Side-chain changes in a minibinder against a mycobacterial ANTAR domain protein

The binder covered a mostly helical surface of an ANTAR domain-containing protein from Mycobacteriaceae, where aromatic and aliphatic side chains lay among polar and charged ones. All structures and binding outcomes came from computational assessment of modelled complexes, and none was measured.

Target sequence: MWPASWTNGYQNAPAQHLDQARTLHLAEGTLMALLRCRDRAAMDDLVEGARSACLSPYAVAAALVSVIAGDSAPDSQDPAHVLVRQRWGALLGL

Starting binder sequence: SLSPEERRELERKINEKSLEKQWTEAHILQRGKELERDKGTPIEKIPEALIKIRLGKPLDPRDVVDDPEAQKKLKKAMKLKKQIMELMKELAQ

Modelled complex:
Amino acid sequence: MWPASWTNGYQNAPAQHLDQARTLHLAEGTLMALLRCRDRAAMDDLVEGARSACLSPYAVAAALVSVIAGDSAPDSQDPAHVLVRQRWGALLGL
Amino acid sequence: SLSPEERRELERKINEKSLEKQWTEAHILQRGKELERDKGTPIEKIPEALIKIRLGKPLDPRDVVDDPEAQKKLKKAMKLKKQIMELMKELAQ
């Protein structure tokens, strides 16, 4: 039996992909503002952060967006939120 | 027929390749935005291509976008998906 996370996306792939792509672009825009850089540099930094922590770029993007929106606990132990605070926290005033 | 240790190793490999595929997908999406902005390249087939890759459906990167860098990344994502599907078959025995 495969984990649901690995197979569930096959049934809902179009909707899941659209939501993930939207979130990724929001995070990209957030980093452009924080780093004062072009969109390619922002995406590269997002992916490098995700890679350094062995995380999905979609999970990191969602965490970044939730932190900006004020929707996350400041002491969250979720690995993506930990990464966001570690990598971009100074720029975010955390 | 798989030992618990062998099962854990397959799961680790699947996760590793899944993450690399997702990192590649993010770069494909960004390259598409650059192509549209900088060259006016038609990119409307990229989202459907990524869905096809996630579903394991056949795809020719040359039909998706007229850009060698994007085509190379699409090929990489397809290879990773094939490898993931092969590992998942091993896990299912």

The binder had 93 residues and three helices. Every change was made in the binder, and each variant was built on and compared with the running best, initially the starting design.

Variant 1. The change p.Glu25Leu replaced a helix 1 glutamate that hydrogen-bonded to target Tyr58. The modelled interaction became much weaker, and no reliable binding position emerged. Leucine cannot accept a hydrogen bond from a tyrosine hydroxyl, which probably contributed.

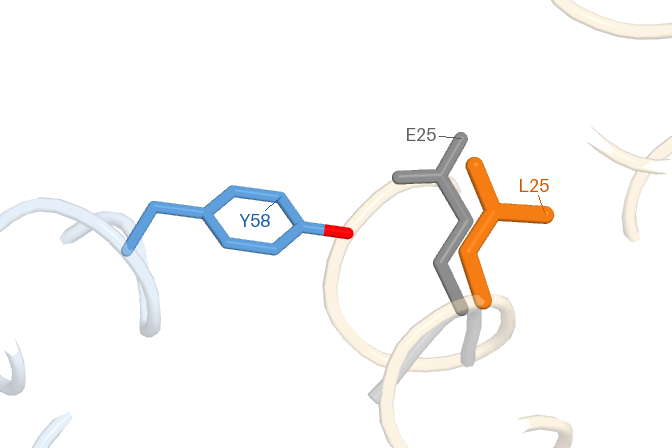
The change p.Glu25Leu, overlaid on the earlier design's pose near target Tyr58, with the old side chain gray, the new one orange and target residues blue. Here and below, any dashes link polar atoms that lie close in one sampled model; the text follows the consensus of the predictions, so the two can differ.

Variant 2. Gln22, in helix 1, hydrogen-bonded to target Ser56 and lay against Pro57 and Tyr58. With p.Gln22Phe, the design was far less likely to bind, by the model, and its placement was uncertain. The ring presumably could not stand in for an amide that combined packing with a polar bond.

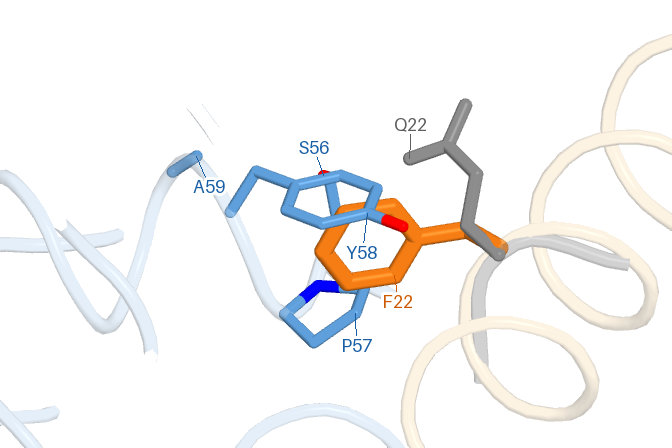
The change p.Gln22Phe, overlaid on the earlier pose beside target Ser56, Pro57 and Tyr58.

Variant 3. In helix 2, p.Leu55Ile altered a residue that rested on target Tyr10 and Ala13. The modelled interaction grew much stronger, and this variant became the running best. The isoleucine only grazed target Gly9, Tyr10 and Ala13, so the contacts did not explain the gain.

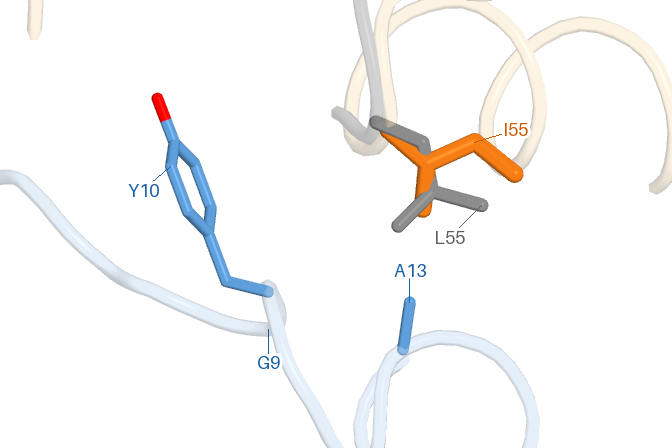
The change p.Leu55Ile near target Gly9, Tyr10 and Ala13.

Variant 4. The change p.Ile14Met affected a helix 1 residue lying against target Trp6. Predicted binding fell sharply, and the complex could not be modelled with confidence. A flexible methionine may have supported the local packing less well than a branched isoleucine.

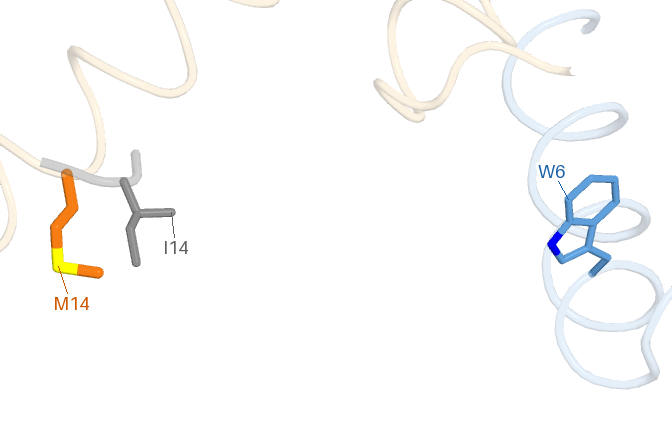
The change p.Ile14Met beside target Trp6.

Variant 5. Ala26, in helix 1, sat against target Leu24 and Pro57 before p.Ala26Phe. By the model, binding became much less likely, with no dependable arrangement of the chains. A site where a methyl group already reached the target probably had little room for a ring.

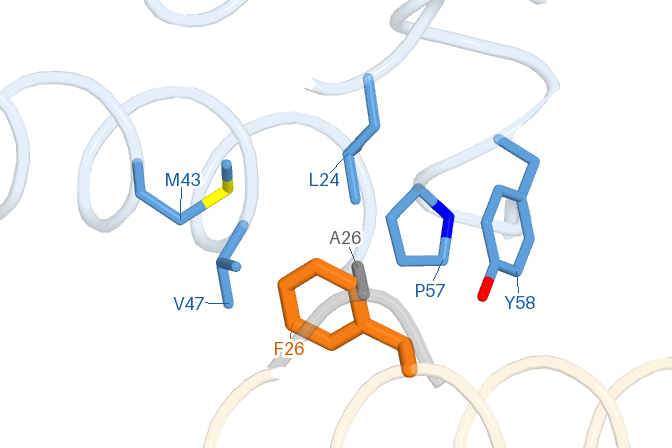
The change p.Ala26Phe among target Leu24, Met43, Val47, Pro57 and Tyr58.

Variant 6. In helix 3, p.Lys81Tyr replaced a lysine that only brushed target Tyr10. The modelled interaction weakened greatly, and the binder's position was unresolved. So marginal an original contact did not account for the size of the loss.

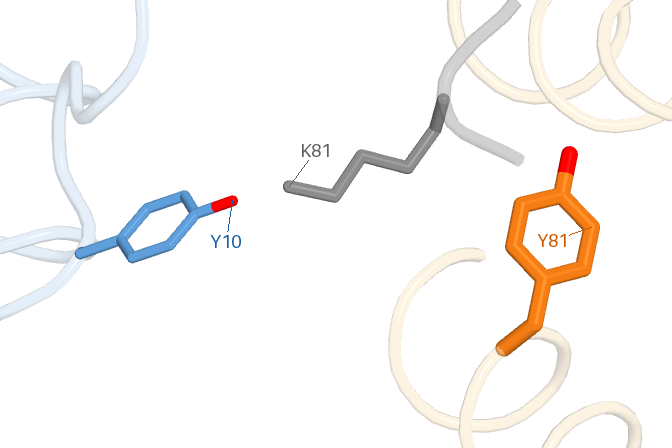
The change p.Lys81Tyr, overlaid on the earlier pose near target Tyr10.

Variant 7. The change p.Glu25Leu was repeated, now with Ile55 in the binder and Glu25 still hydrogen-bonded to target Tyr58. The design was again far less likely to bind, by the model, and lacked a credible pose. The same result on two backgrounds supported a role for the polar contact.

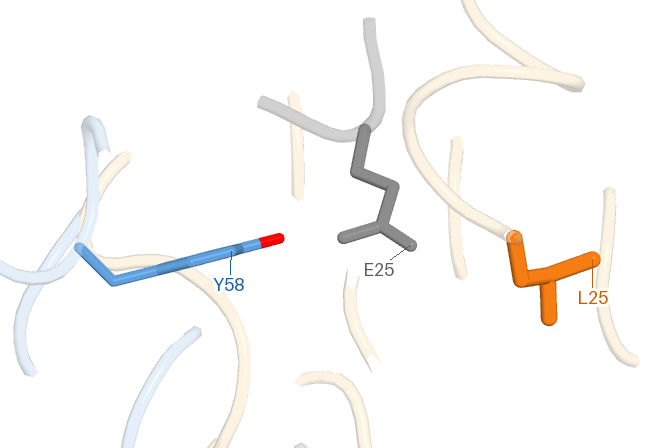
The change p.Glu25Leu, superimposed on the preceding design's pose near target Tyr58.

Variant 8. This variant combined p.Glu11Ile and p.Arg54Ser. Glu11, in helix 1, touched target Trp6, while Arg54, in helix 2, lay on target His17 and hydrogen-bonded to Gln20 and Tyr58. The modelled interaction was much weaker, with no trustworthy placement. Serine probably lacked arginine's reach, although the two effects could not be separated.

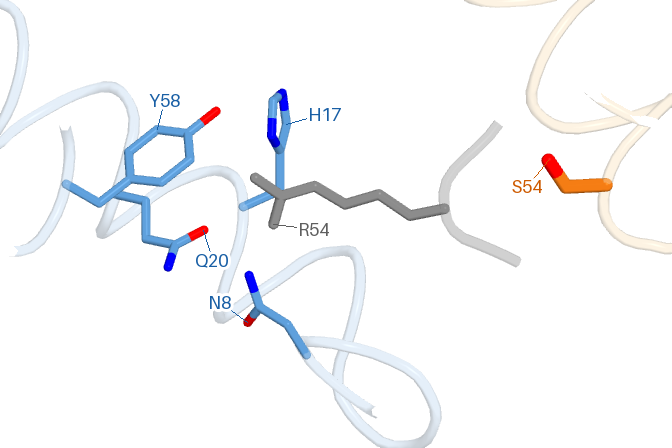
The change p.Arg54Ser, overlaid on the earlier pose near target Asn8, His17, Gln20 and Tyr58.

Variant 9. Leu19, in helix 1, covered the target loop formed by Cys54, Leu55 and Ser56. After p.Leu19Gln, predicted binding dropped steeply and the docking became uncertain. A polar amide was probably a poor match for the loop's nonpolar parts.

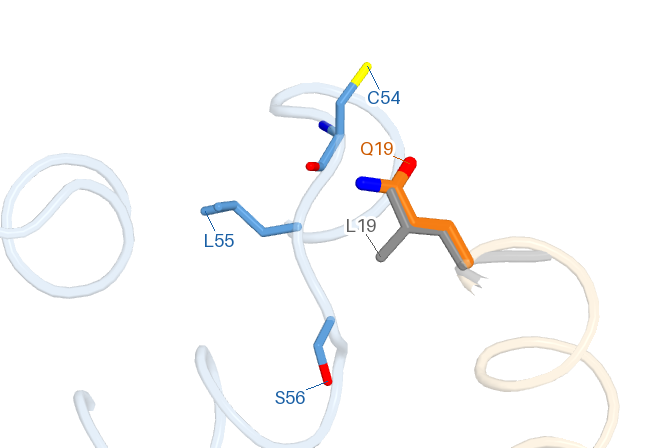
The change p.Leu19Gln, overlaid on the earlier pose beside target Cys54, Leu55 and Ser56.

Variant 10. Two helix 1 changes, p.Gln22Ser and p.Gln30Lys, came together. Gln22 engaged target Ser56, Pro57 and Tyr58, while Gln30 hydrogen-bonded to target Glu28 and Asp39 and lay against Asp39, Arg40 and Met43. The model rated binding far less likely and gave no reliable complex. Serine may have been too short, or lysine repelled by target Arg40, but neither change was isolated.

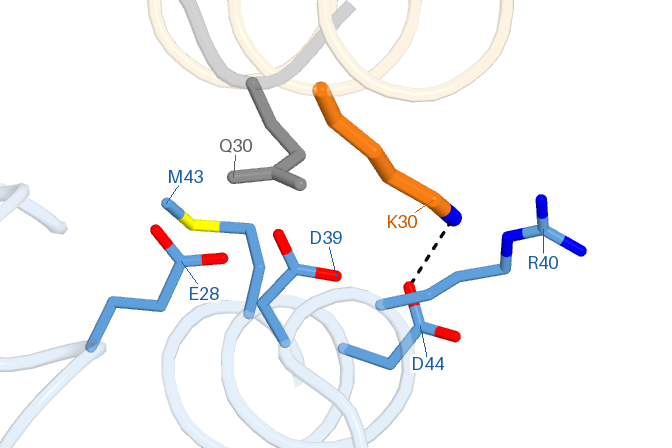
The change p.Gln30Lys among target Glu28, Asp39, Arg40 and Met43.

Variant 11. The change p.Trp23Tyr replaced a helix 1 ring that rested on target Val47, Arg51 and Pro57 and hydrogen-bonded to the backbone of target Leu55. The modelled interaction got stronger, making this the running best. Tyrosine kept those contacts and added target Ala50. Elsewhere, binder Glu20 formed a salt bridge with target Arg51, binder Arg54 and Ile55 settled against target Asn8 and Tyr10 respectively, and binder Ala26 left target Pro57. The smaller ring may have allowed a better overall seating.

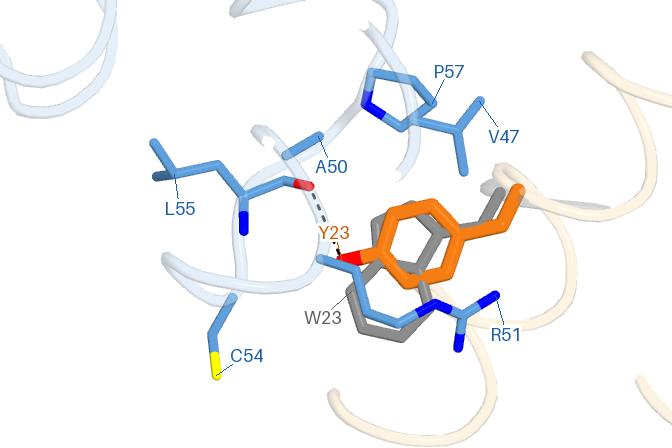
The change p.Trp23Tyr among target Val47, Ala50, Arg51, Leu55 and Pro57.

Variant 12. The changes p.Gln22Leu and p.Arg54Lys were paired. Besides its contacts with target Ser56, Pro57 and Tyr58, Gln22 now hydrogen-bonded to the backbone of target Ser5. Arg54 touched target Asn8 and His17 and bonded to Gln20 and Tyr58. A much weaker modelled interaction followed, without a well-defined pose. Leucine lacks the amide and lysine the broad guanidinium group, so either could have been responsible.

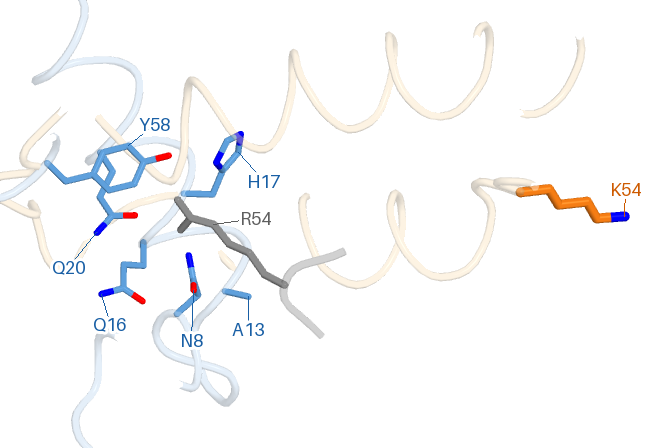
The change p.Arg54Lys, overlaid on the earlier pose near target Asn8, His17, Gln20 and Tyr58.

Variant 13. In helix 1, p.Glu25Arg accompanied p.Lys33Arg. Glu25 hydrogen-bonded to target Tyr58, and Lys33 lay on target His25 and formed a salt bridge with Glu28. This design was much less likely to bind, by the model, and could not be placed reliably. Losing the Glu25 carboxylate fitted the earlier leucine results, but Arg33 might also have contributed.

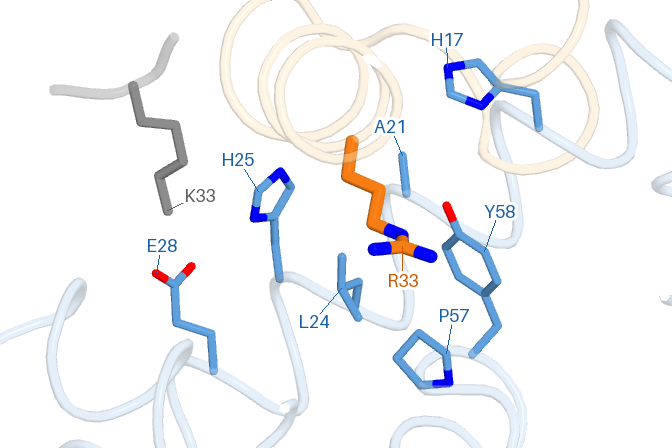
The change p.Lys33Arg, overlaid on the earlier pose near target His25 and Glu28.

Variant 14. Made alone, p.Arg54Leu removed the arginine that touched target Asn8 and His17 and hydrogen-bonded to Gln20 and Tyr58. The modelled interaction became far weaker. The leucine made no lasting target contact, and binder Leu91 lost touch with target Trp6. Consistent with the serine and lysine variants, the site appeared to need arginine's reach and hydrogen-bonding head.

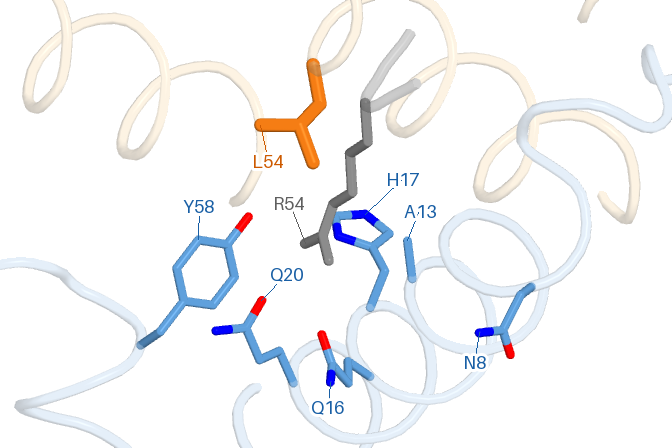
The change p.Arg54Leu near target Asn8, His17, Gln20 and Tyr58.

Variant 15. Arg37, in helix 1, formed a salt bridge with target Asp39. With p.Arg37Phe, the modelled interaction was essentially unchanged, and the running best was retained. Phenylalanine found no stable partner, and binder Glu34 stopped packing against target Arg40. The bridge probably added little, as is common for solvent-exposed charge pairs.

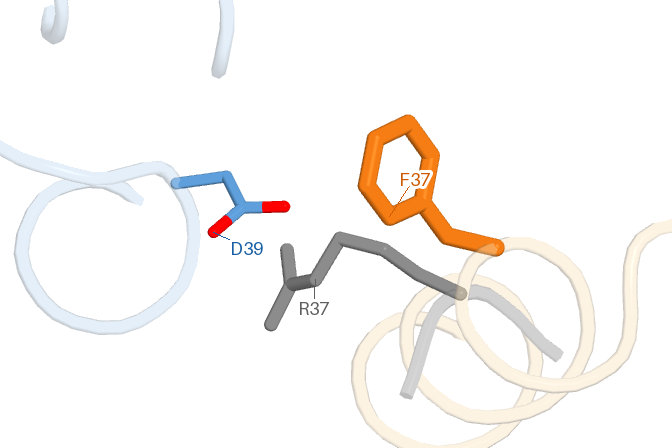
The change p.Arg37Phe near target Asp39.

Variant 16. This variant joined p.Tyr23Ile with p.Lys33Tyr. Tyr23 lay on target Val47, Ala50, Arg51 and Pro57 and bonded to the target Leu55 backbone, while Lys33 engaged target His25 and Glu28. The model made binding far less likely and left the pose in doubt. Isoleucine offers neither a ring nor a side-chain hydrogen-bond donor, a plausible cause, though Tyr33 could not be excluded.

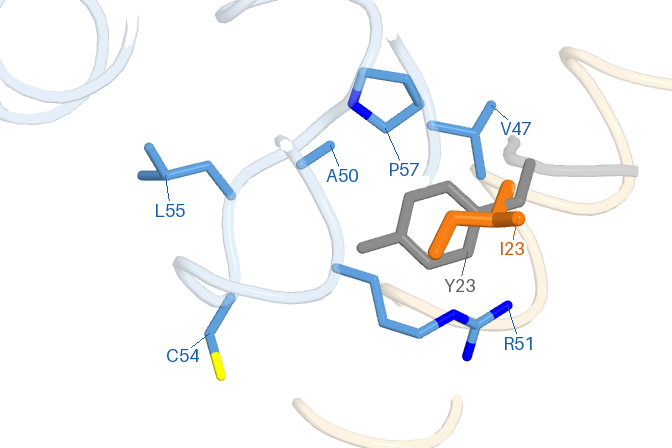
The change p.Tyr23Ile among target Val47, Ala50, Arg51, Leu55 and Pro57.

Variant 17. The change p.Lys33Gln came with p.Pro47Asp in helix 2. Lys33 lay on target His25 and paired with Glu28, whereas Pro47 scarcely reached target His17. The design was more likely to bind, by the model, and became the running best. Gln33 gave up the salt bridge but touched and hydrogen-bonded to target His25, and Asp47 did likewise with target His17. Binder Arg54 gained contact with target Ala13, while binder Glu11 and Ile14 left target Trp6 and binder Glu34 lost its packing against target Arg40. The histidine bonds plausibly helped, but neither change could be credited alone.

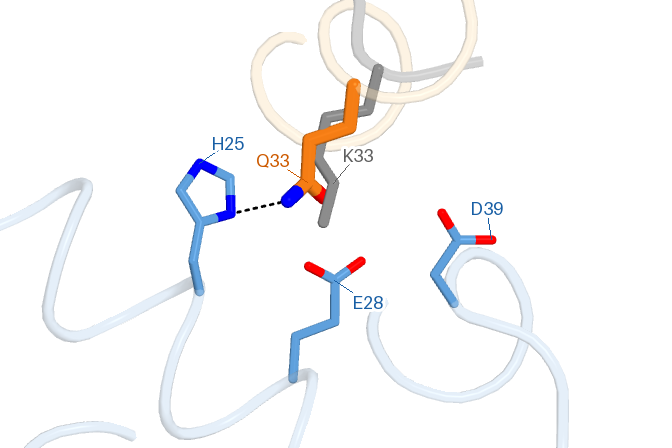
The change p.Lys33Gln near target His25, Glu28 and Asp39.

Variant 18. Gln30 now lay against target Asp39, Arg40 and Met43 without hydrogen bonds. The change p.Gln30Glu left predicted binding about level and was not carried forward. Glutamate kept the packing and hydrogen-bonded to the target Arg40 backbone, but brought negative charge near target Glu28 and Asp39. These effects may have cancelled.

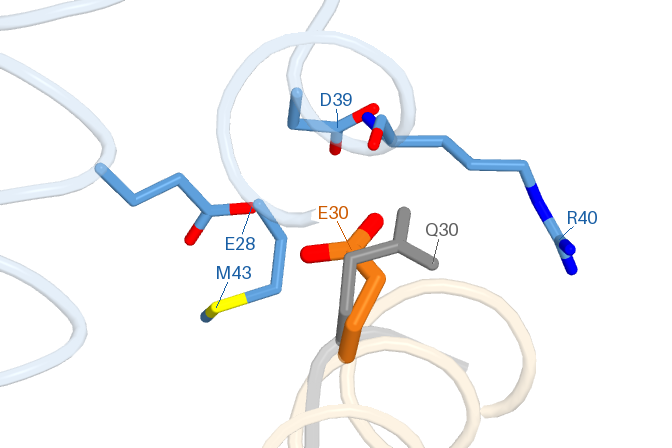
The change p.Gln30Glu among target Glu28, Asp39, Arg40 and Met43.

Variant 19. In helix 1, p.Glu34Ala removed a glutamate that formed a salt bridge with target Arg40 but sat near the like-charged Asp39. The modelled interaction held roughly steady, so the running best stood. Alanine only skimmed target Asp39, binder Leu29 gained contact with target His25, and binder Gln30 lost contact with target Asp39. Relief of repulsion may have offset the lost bridge.

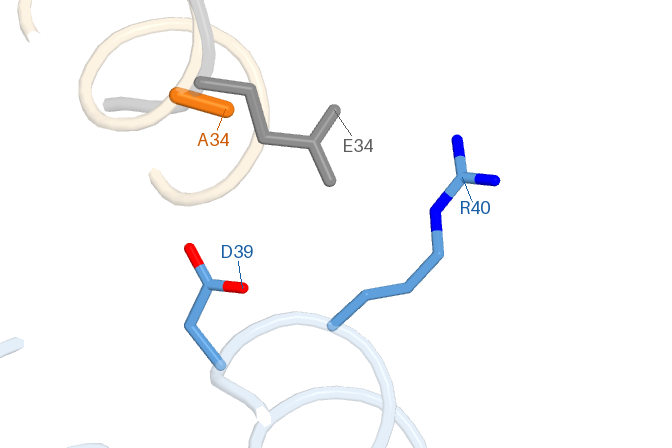
The change p.Glu34Ala near target Asp39 and Arg40.

The overall best was variant 17, carrying p.Trp23Tyr, p.Lys33Gln, p.Pro47Asp and p.Leu55Ile. It had a confidently modelled interface and was far more likely to bind than the starting design, by the model.

Final binder sequence: SLSPEERRELERKINEKSLEKQYTEAHILQRGQELERDKGTPIEKIDEALIKIRIGKPLDPRDVVDDPEAQKKLKKAMKLKKQIMELMKELAQ

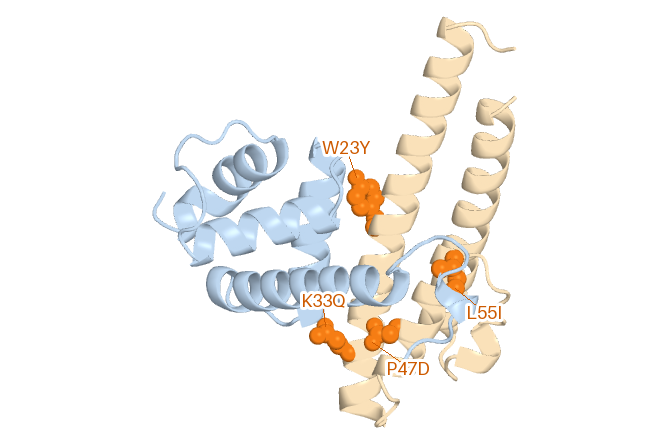
The final complex, with the target pale blue, the binder pale orange and side chains that differ from the start as orange spheres.

Against this target, the predictions favored a binder whose first helix gripped the region from target Cys54 to Tyr58. That called for nonpolar leucine at binder position 19, glutamine at 22, glutamate at 25 facing target Tyr58, and a small residue at 26. At 23 they favored tyrosine, whose ring covered target Val47, Ala50, Arg51 and Pro57 while its hydroxyl could bond to the backbone.

In helix 2, the predictions favored arginine at 54, reaching target His17 and Gln20, and isoleucine at 55, which finally rested on target Trp6 and Tyr10. They also favored, as a pair, binder Gln33 and Asp47 as hydrogen-bond partners for target His25 and His17. Binder positions 30, 34 and 37, facing the mixed charges of target Asp39 and Arg40, tolerated the single changes tried without predicted gain. The predictions argued against nonpolar replacements at 22, 25 and 54, glutamine at 19, a ring at 26 and, for less clear reasons, methionine at 14 or tyrosine at 81.